Substitutions in a minibinder against an R13L1/DRL21-like repeat domain

A tryptophan on an exposed β-strand is the landmark of this site on the R13L1/DRL21-like LRR repeat region domain-containing protein of Phtheirospermum japonicum. The binder is a 69-residue minibinder. All structures and binding outcomes here are computed, not measured.

Target sequence: MEHWDSLPDQLQHLTSLQELWLSDFGIEALPEWFGNLSSLNILQLIRFKKLRHLPSKQAMQRLSKLTRLHIVECPLLLLNDELPQIVDSEWPKISHIPTVYVDHHRISSDCY

Starting binder: MYKARLFIDMENKVAILATIPEDEEFDEYLAELFEYLKKKYNPIVIEAKTKEELYKKVAKVLEEVVANQ

In the starting model, the binder's second strand pairs with the target strand carrying that tryptophan, Trp21. The binder's first helix lies over Trp21, and its second runs past the target's Trp4, Pro8 and Leu14. Each mutant is made from, and compared with, the working design, meaning the best one so far. Substitutions are always in the binder.

Mutant 1. A15Q is combined with Y55S. Binder Ala15 packs against target Leu17 and makes backbone hydrogen bonds with target Glu19 and Trp21, while binder Tyr55 rests on target Pro8. The pair seems unfavorable to predicted binding and is dropped. Gln15 hydrogen-bonds to target Glu19 but gives up the backbone pairing, and Ser55 only grazes target Trp4. Glutamine may be too long for this strand position, though this mutant cannot separate the two effects.

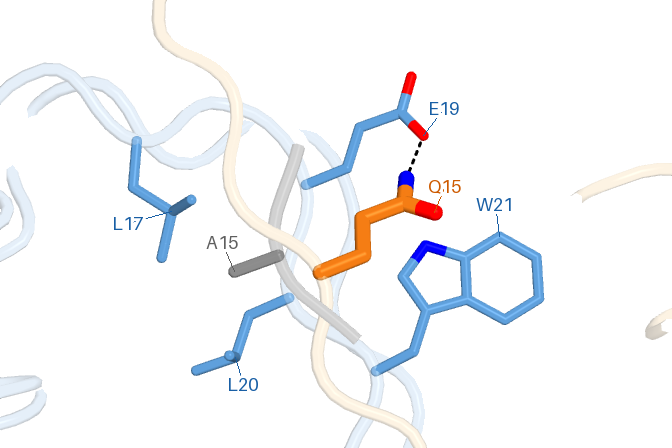
A15Q beside target Leu17, Glu19 and Trp21, with the old side chain gray, the new one orange and target residues blue. Dashes in these pictures mark polar contacts in a single prediction; the discussion ignores those that don't recur across predictions.

Mutant 2. Here V14L is examined, at a strand residue that lies against target Glu19. Predicted binding is essentially unaffected, and valine stays. Leu14 touches the same glutamate, so the extra carbon apparently finds nothing new to cover.

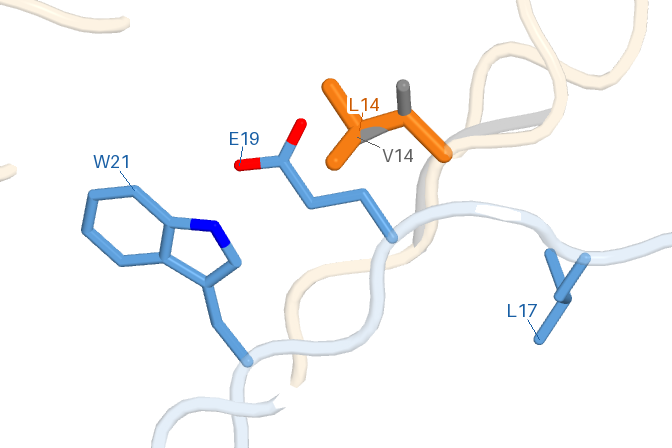
V14L with target Leu17, Glu19 and Trp21.

Mutant 3. K56E reverses a charge on the second helix, where Lys56 has no lasting contact with the target. Computed binding strength seems level with the working design, which stands. Glu56 makes no steady contact either, which probably explains why its charge matters so little.

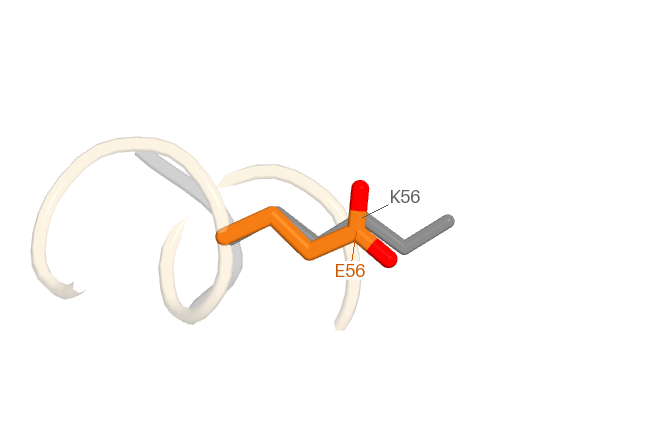
K56E, with no target residue near enough to draw.

Mutant 4. A15S alters the strand alanine next to target Leu17, and F26V alters a loop residue with no steady target contact. Together they appear unfavorable to modelled binding and are not kept. Ser15 preserves the packing and backbone bonds, and Val26 remains unengaged, so the contacts offer no clear explanation. A hydroxyl may be unwelcome beside the target's leucine, but neither substitution is isolated.

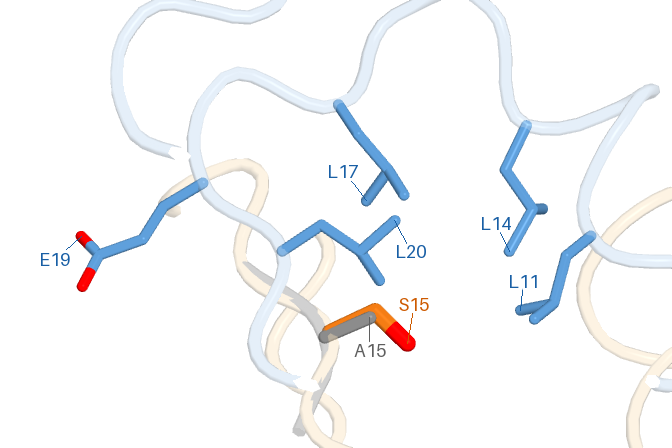
A15S among target Leu11, Leu14, Leu17 and Glu19.

Mutant 5. Y55S is now examined alone, removing the ring that rests on target Pro8. Binding is predicted to be about the same, and tyrosine is retained. Ser55 packs against target Trp4 instead. The ring seems dispensable, which points to A15Q as the likelier liability in mutant 1.

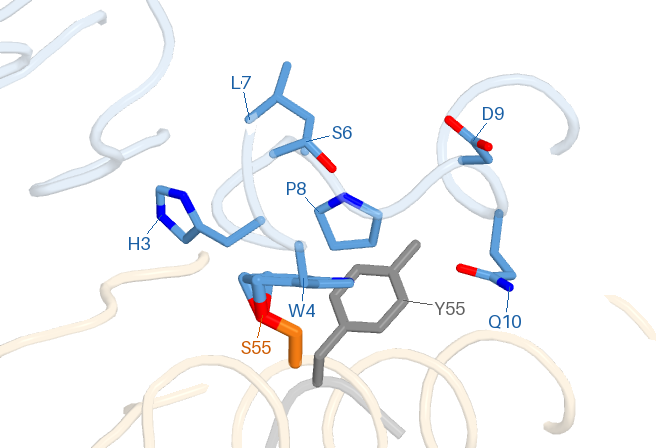
Y55S near target Trp4 and Pro8.

Mutant 6. F26T in the loop is paired with I44K in the third strand. Neither old residue contacts the target steadily. Predicted binding strength is higher, and this becomes the working design. Thr26 hydrogen-bonds to target Arg47, while Lys44 has no stable partner. Nearby, binder Pro21 meets target Asp24 and binder Tyr29 meets target Val72. The loop may settle better against this polar edge, but the credit belongs to the pair.

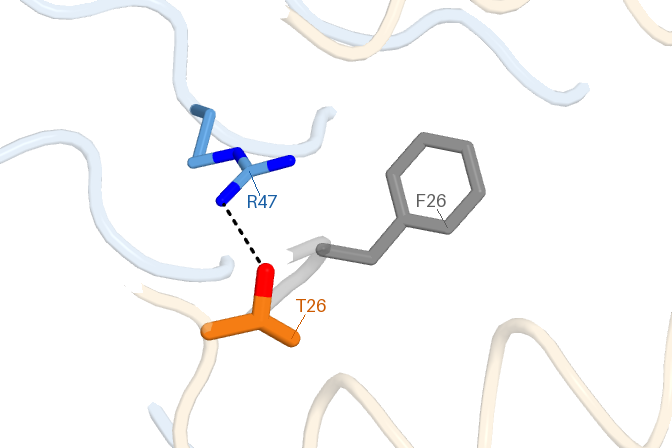
F26T and target Arg47, with the old binder laid onto the new pose.

Mutant 7. T26Y replaces the threonine that hydrogen-bonds to target Arg47. It seems inconsequential for predicted binding, so Thr26 stays. Tyr26 only brushes the arginine, but binder Glu24 forms a salt bridge with it. That may compensate, and the threonine's bond does not look essential.

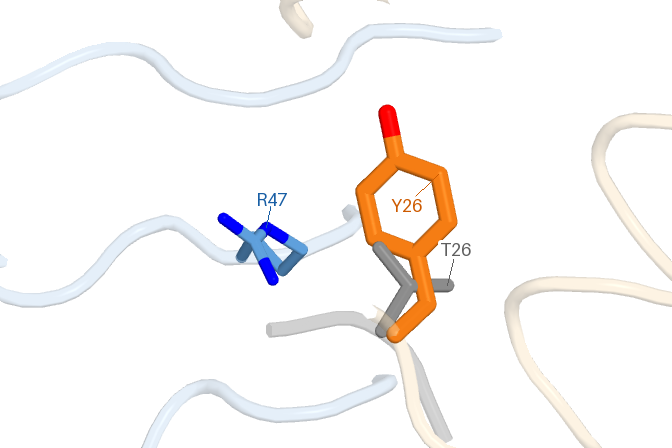
T26Y beside target Arg47.

Mutant 8. Here L30A shortens a first-helix residue that packs against target Arg47, Val72 and Glu73. Modelled binding is little changed, and leucine remains. Ala30 reaches only the glutamate, which binder Asp27 now also packs against and hydrogen-bonds through the backbone. This adjustment may offset the lost nonpolar surface.

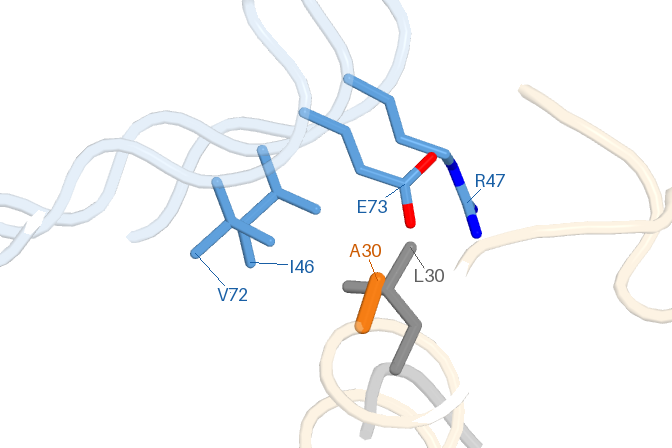
L30A with target Ile46, Arg47, Val72 and Glu73.

Mutant 9. A59L and V65F enlarge second-helix residues that lie just within reach of target Gln10 and Leu14, respectively. Binding strength is predicted to be lower than for the working design, and both are discarded. Leu59 packs on target Pro8, while Phe65 still only skims the leucine. Farther off, binder Thr19 trades its bonds to the backbone of target Ser23 and Asp24 for a different bond to Asp24. Added bulk may shift how the binder sits.

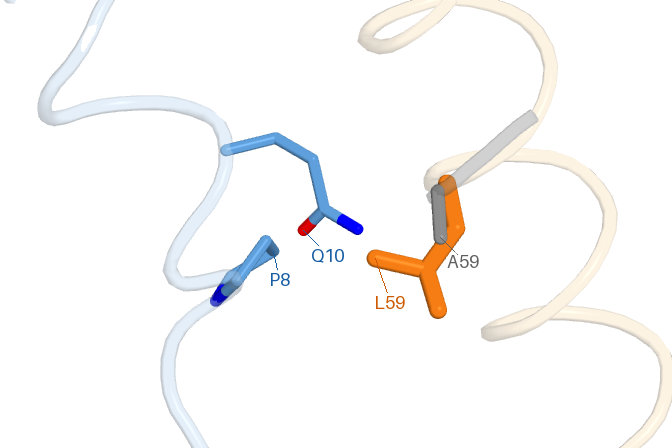
A59L near target Pro8 and Gln10.

Mutant 10. L33I changes a first-helix residue that touches target Trp21 and Ile46. Placed in the working design, it seems favorable to predicted binding and is carried forward. Ile33 keeps only the tryptophan contact, but binder Tyr29 now hydrogen-bonds to target His70 and the backbone of target Asp103. The β-branched side chain may reseat the helix, a gain that would come through its neighbors.

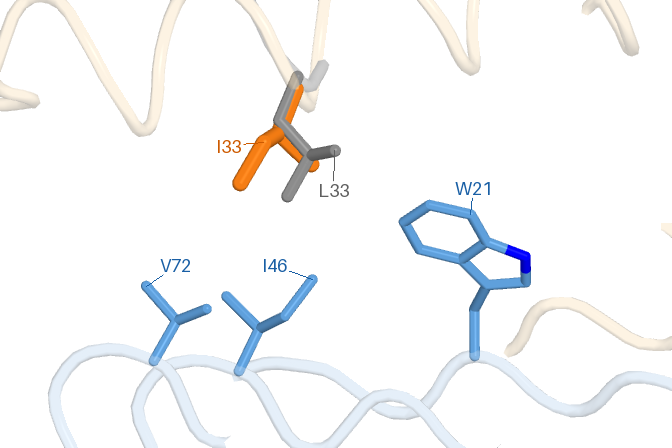
L33I with target Trp21, Ile46 and Val72.

Mutant 11. Here Y55R is examined, at the tyrosine lying on target Pro8. Computed binding is essentially unaffected, and the substitution is left out. Arg55 packs against target Trp4, as serine did, suggesting that this position accepts very different side chains.

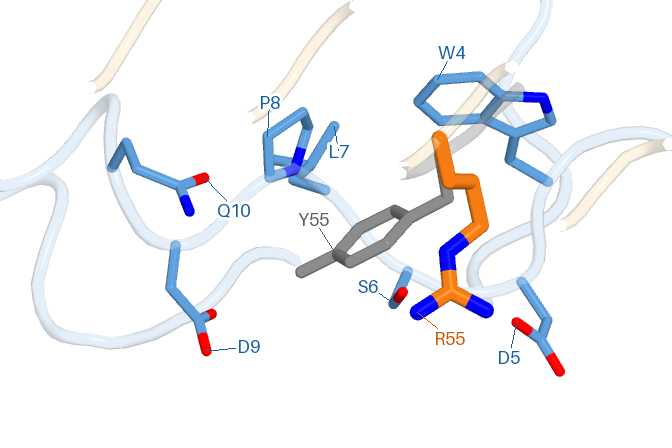
Y55R near target Trp4, Asp5 and Pro8.

Mutant 12. L37I joins Y55R, replacing residues that pack on target Trp21 and Pro8, respectively. Predicted binding strength seems level with the working design, and neither is adopted. Ile37 maintains the tryptophan contact, and Arg55 touches target Trp4 and forms a salt bridge with target Asp5. Such a bridge may be too exposed to water to add much.

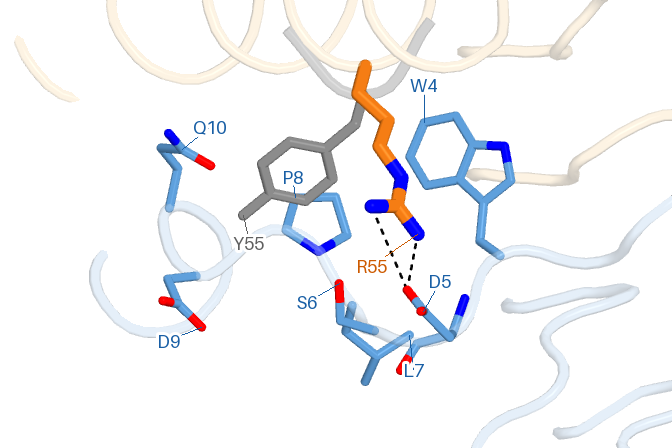
Y55R, in the double mutant, with target Trp4, Asp5 and Pro8.

Mutant 13. L62I alters a second-helix residue packed against target Pro8 and Gln10. It appears inconsequential for modelled binding, so Leu62 stays. Ile62 holds those contacts and adds target Leu11. Either isomer seems to cover this largely nonpolar patch adequately.

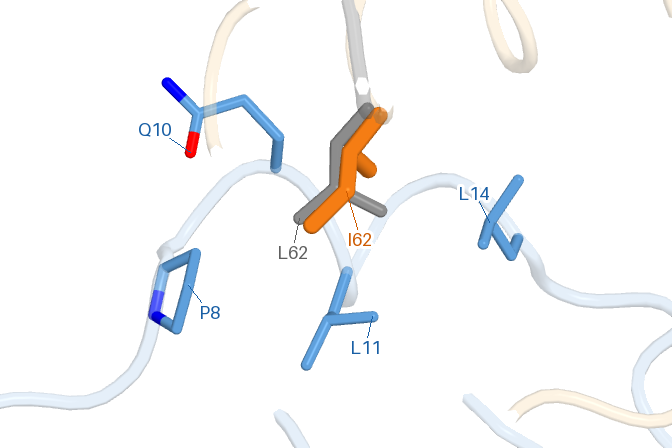
L62I with target Pro8, Gln10, Leu11 and Leu14.

Mutant 14. L37I is examined by itself, at the leucine against target Trp21. Binding is expected to be about unchanged, and the working design stands. Ile37 packs on the same ring, so the branching that mattered at binder position 33 seems immaterial one helical turn away.

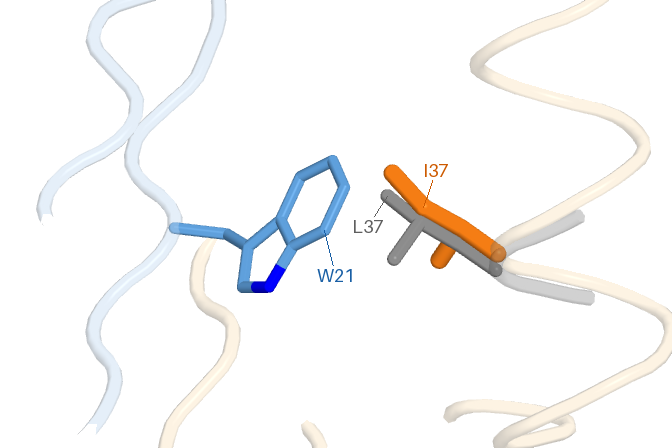
L37I against target Trp21.

Mutant 15. I16L and I33A change a strand residue and a helix residue that both pack on target Trp21. Predicted binding strength is far lower, and the pair is rejected. Both new residues still touch the tryptophan, but the hydrogen bonds from binder Thr26 to target Arg47 and binder Tyr29 to target His70 disappear. Alanine may leave the helix undersupported, and leucine may suit the strand less well. Their shares of the loss are unknown.

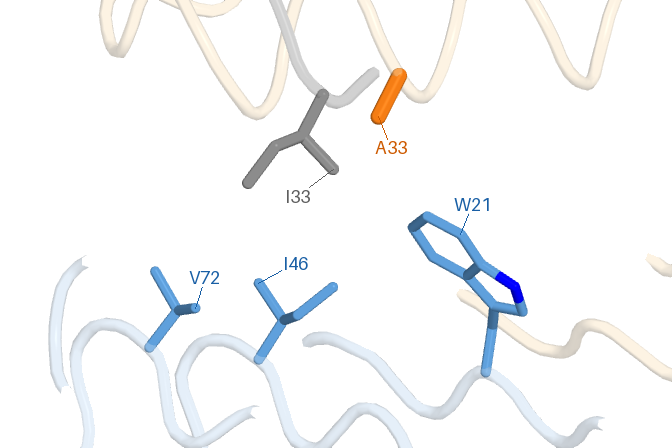
I33A with target Trp21, Ile46 and Val72.

Mutant 16. K51E is combined with L62F. Binder Lys51 grazes target Glu2, His3 and Trp4, and binder Leu62 packs on target Pro8 and Gln10. The pair seems inconsequential for predicted binding and is not retained. Glu51 hydrogen-bonds to the backbone of target Met1, and Phe62 covers target Pro8, Leu11 and Leu14, while binder Glu63 loses its bond to target Gln10. There appears to be room for a ring, with no net benefit.

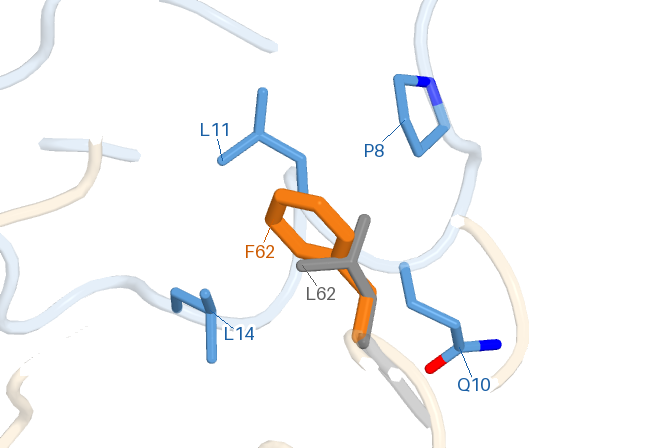
L62F with target Pro8, Gln10, Leu11 and Leu14.

Mutant 17. Here A59L is examined with Q69R. Binder Ala59 is barely in contact with target Gln10, and binder Gln69 hydrogen-bonds to the backbone of target His13. Predicted binding is diminished, and both are dropped. Arg69 keeps that bond and adds packing on the histidine. Leu59 again meets target Pro8, binder Thr19 rearranges as in mutant 9, and binder Thr26 releases target Arg47. The repetition casts suspicion on A59L, although it is not tested alone.

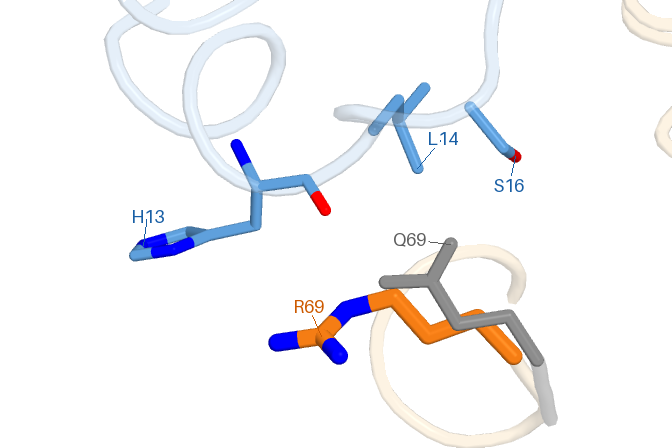
Q69R near target His13, Leu14 and Ser16.

Mutant 18. T26F accompanies L30G. Binder Thr26 hydrogen-bonds to target Arg47, and binder Leu30 packs on target Arg47, Val72 and Glu73. Computed binding strength seems lower than for the working design, which is kept. Phe26 lies against the arginine, Gly30 scarcely reaches the glutamate, and binder Tyr29 loses its bonds to target His70 and Asp103. Since tyrosine at 26 and alanine at 30 were each tolerated, glycine may be loosening the helix, but the effects are not separated.

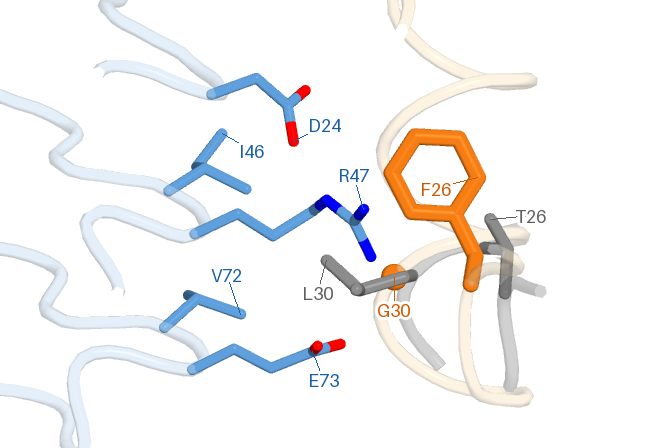
L30G and T26F with target Ile46, Arg47, Val72 and Glu73.

Mutant 19. T19P is paired with D27S. Binder Thr19 packs on target Trp4 and Phe25 and bonds to the backbone of target Ser23 and Asp24, while binder Asp27 sits near the like-charged target Glu73. The pair seems favorable to predicted binding and enters the working design. Pro19 forfeits the hydrogen bonds but packs on target Trp4, Asp24 and Phe25. Ser27 hydrogen-bonds to target Glu73. Relief of charge repulsion and a stiffer strand end are both plausible causes, and neither is isolated.

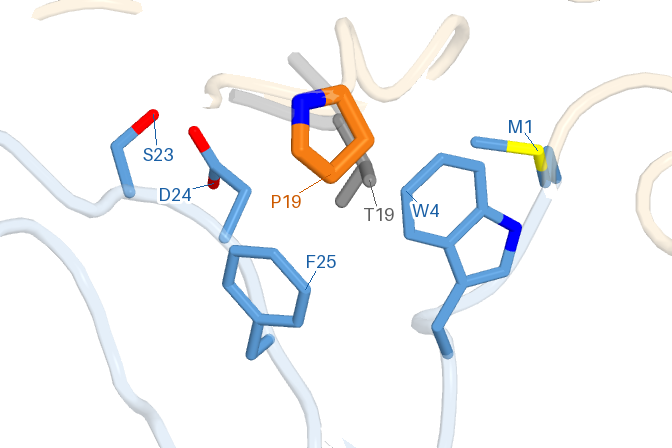
T19P with target Trp4, Ser23, Asp24 and Phe25.

Mutant 19 is the best design overall, carrying T19P, F26T, D27S, L33I and I44K. Its modelled interface is confident, and its predicted binding is far better than that of the starting binder.

Final binder: MYKARLFIDMENKVAILAPIPEDEETSEYLAEIFEYLKKKYNPKVIEAKTKEELYKKVAKVLEEVVANQ

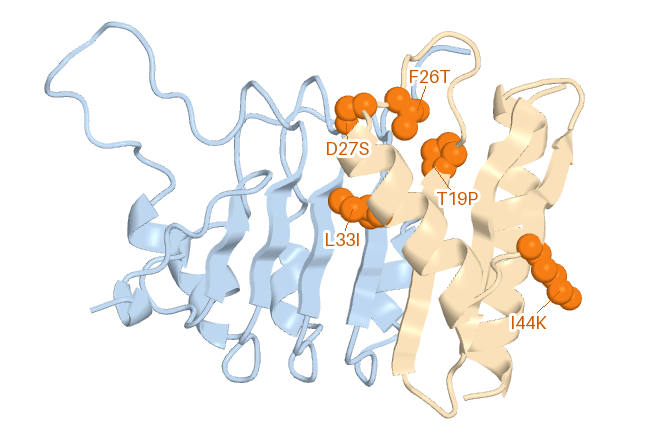
The final complex, with the target pale blue, the binder pale orange and side chains that differ from the start as orange spheres.

The predictions favor a binder whose residues 13, 15 and 17 pair through the backbone with the target strand from Gln18 to Ser23. Alanine at binder position 15 suits the space beside target Leu17, as mutants with glutamine or serine there fare worse. Target Trp21 is covered by binder Ile16, Tyr36 and Leu37. Isoleucine at binder position 33, which finally rests on target Val72, is the only substitution shown to help alone, and changing it to alanine together with I16L gives the largest predicted loss.

Along the target's polar edge, the models favor small, uncharged hydrogen-bonding residues, with binder Thr26 at Arg47 and binder Ser27 at Glu73, though each arrived with a partner substitution, the latter with proline at 19. Binder Tyr29 reaches target His70 and Asp103. The patch formed by target Trp4, Pro8 and Leu14 takes nonpolar side chains at binder positions 54, 58, 62, 65 and 66, with some latitude at 62 and more at nearby 55. On the evidence of paired substitutions, it seems best to avoid bulk at binder position 59, glycine at 30 and an acidic residue facing target Glu73.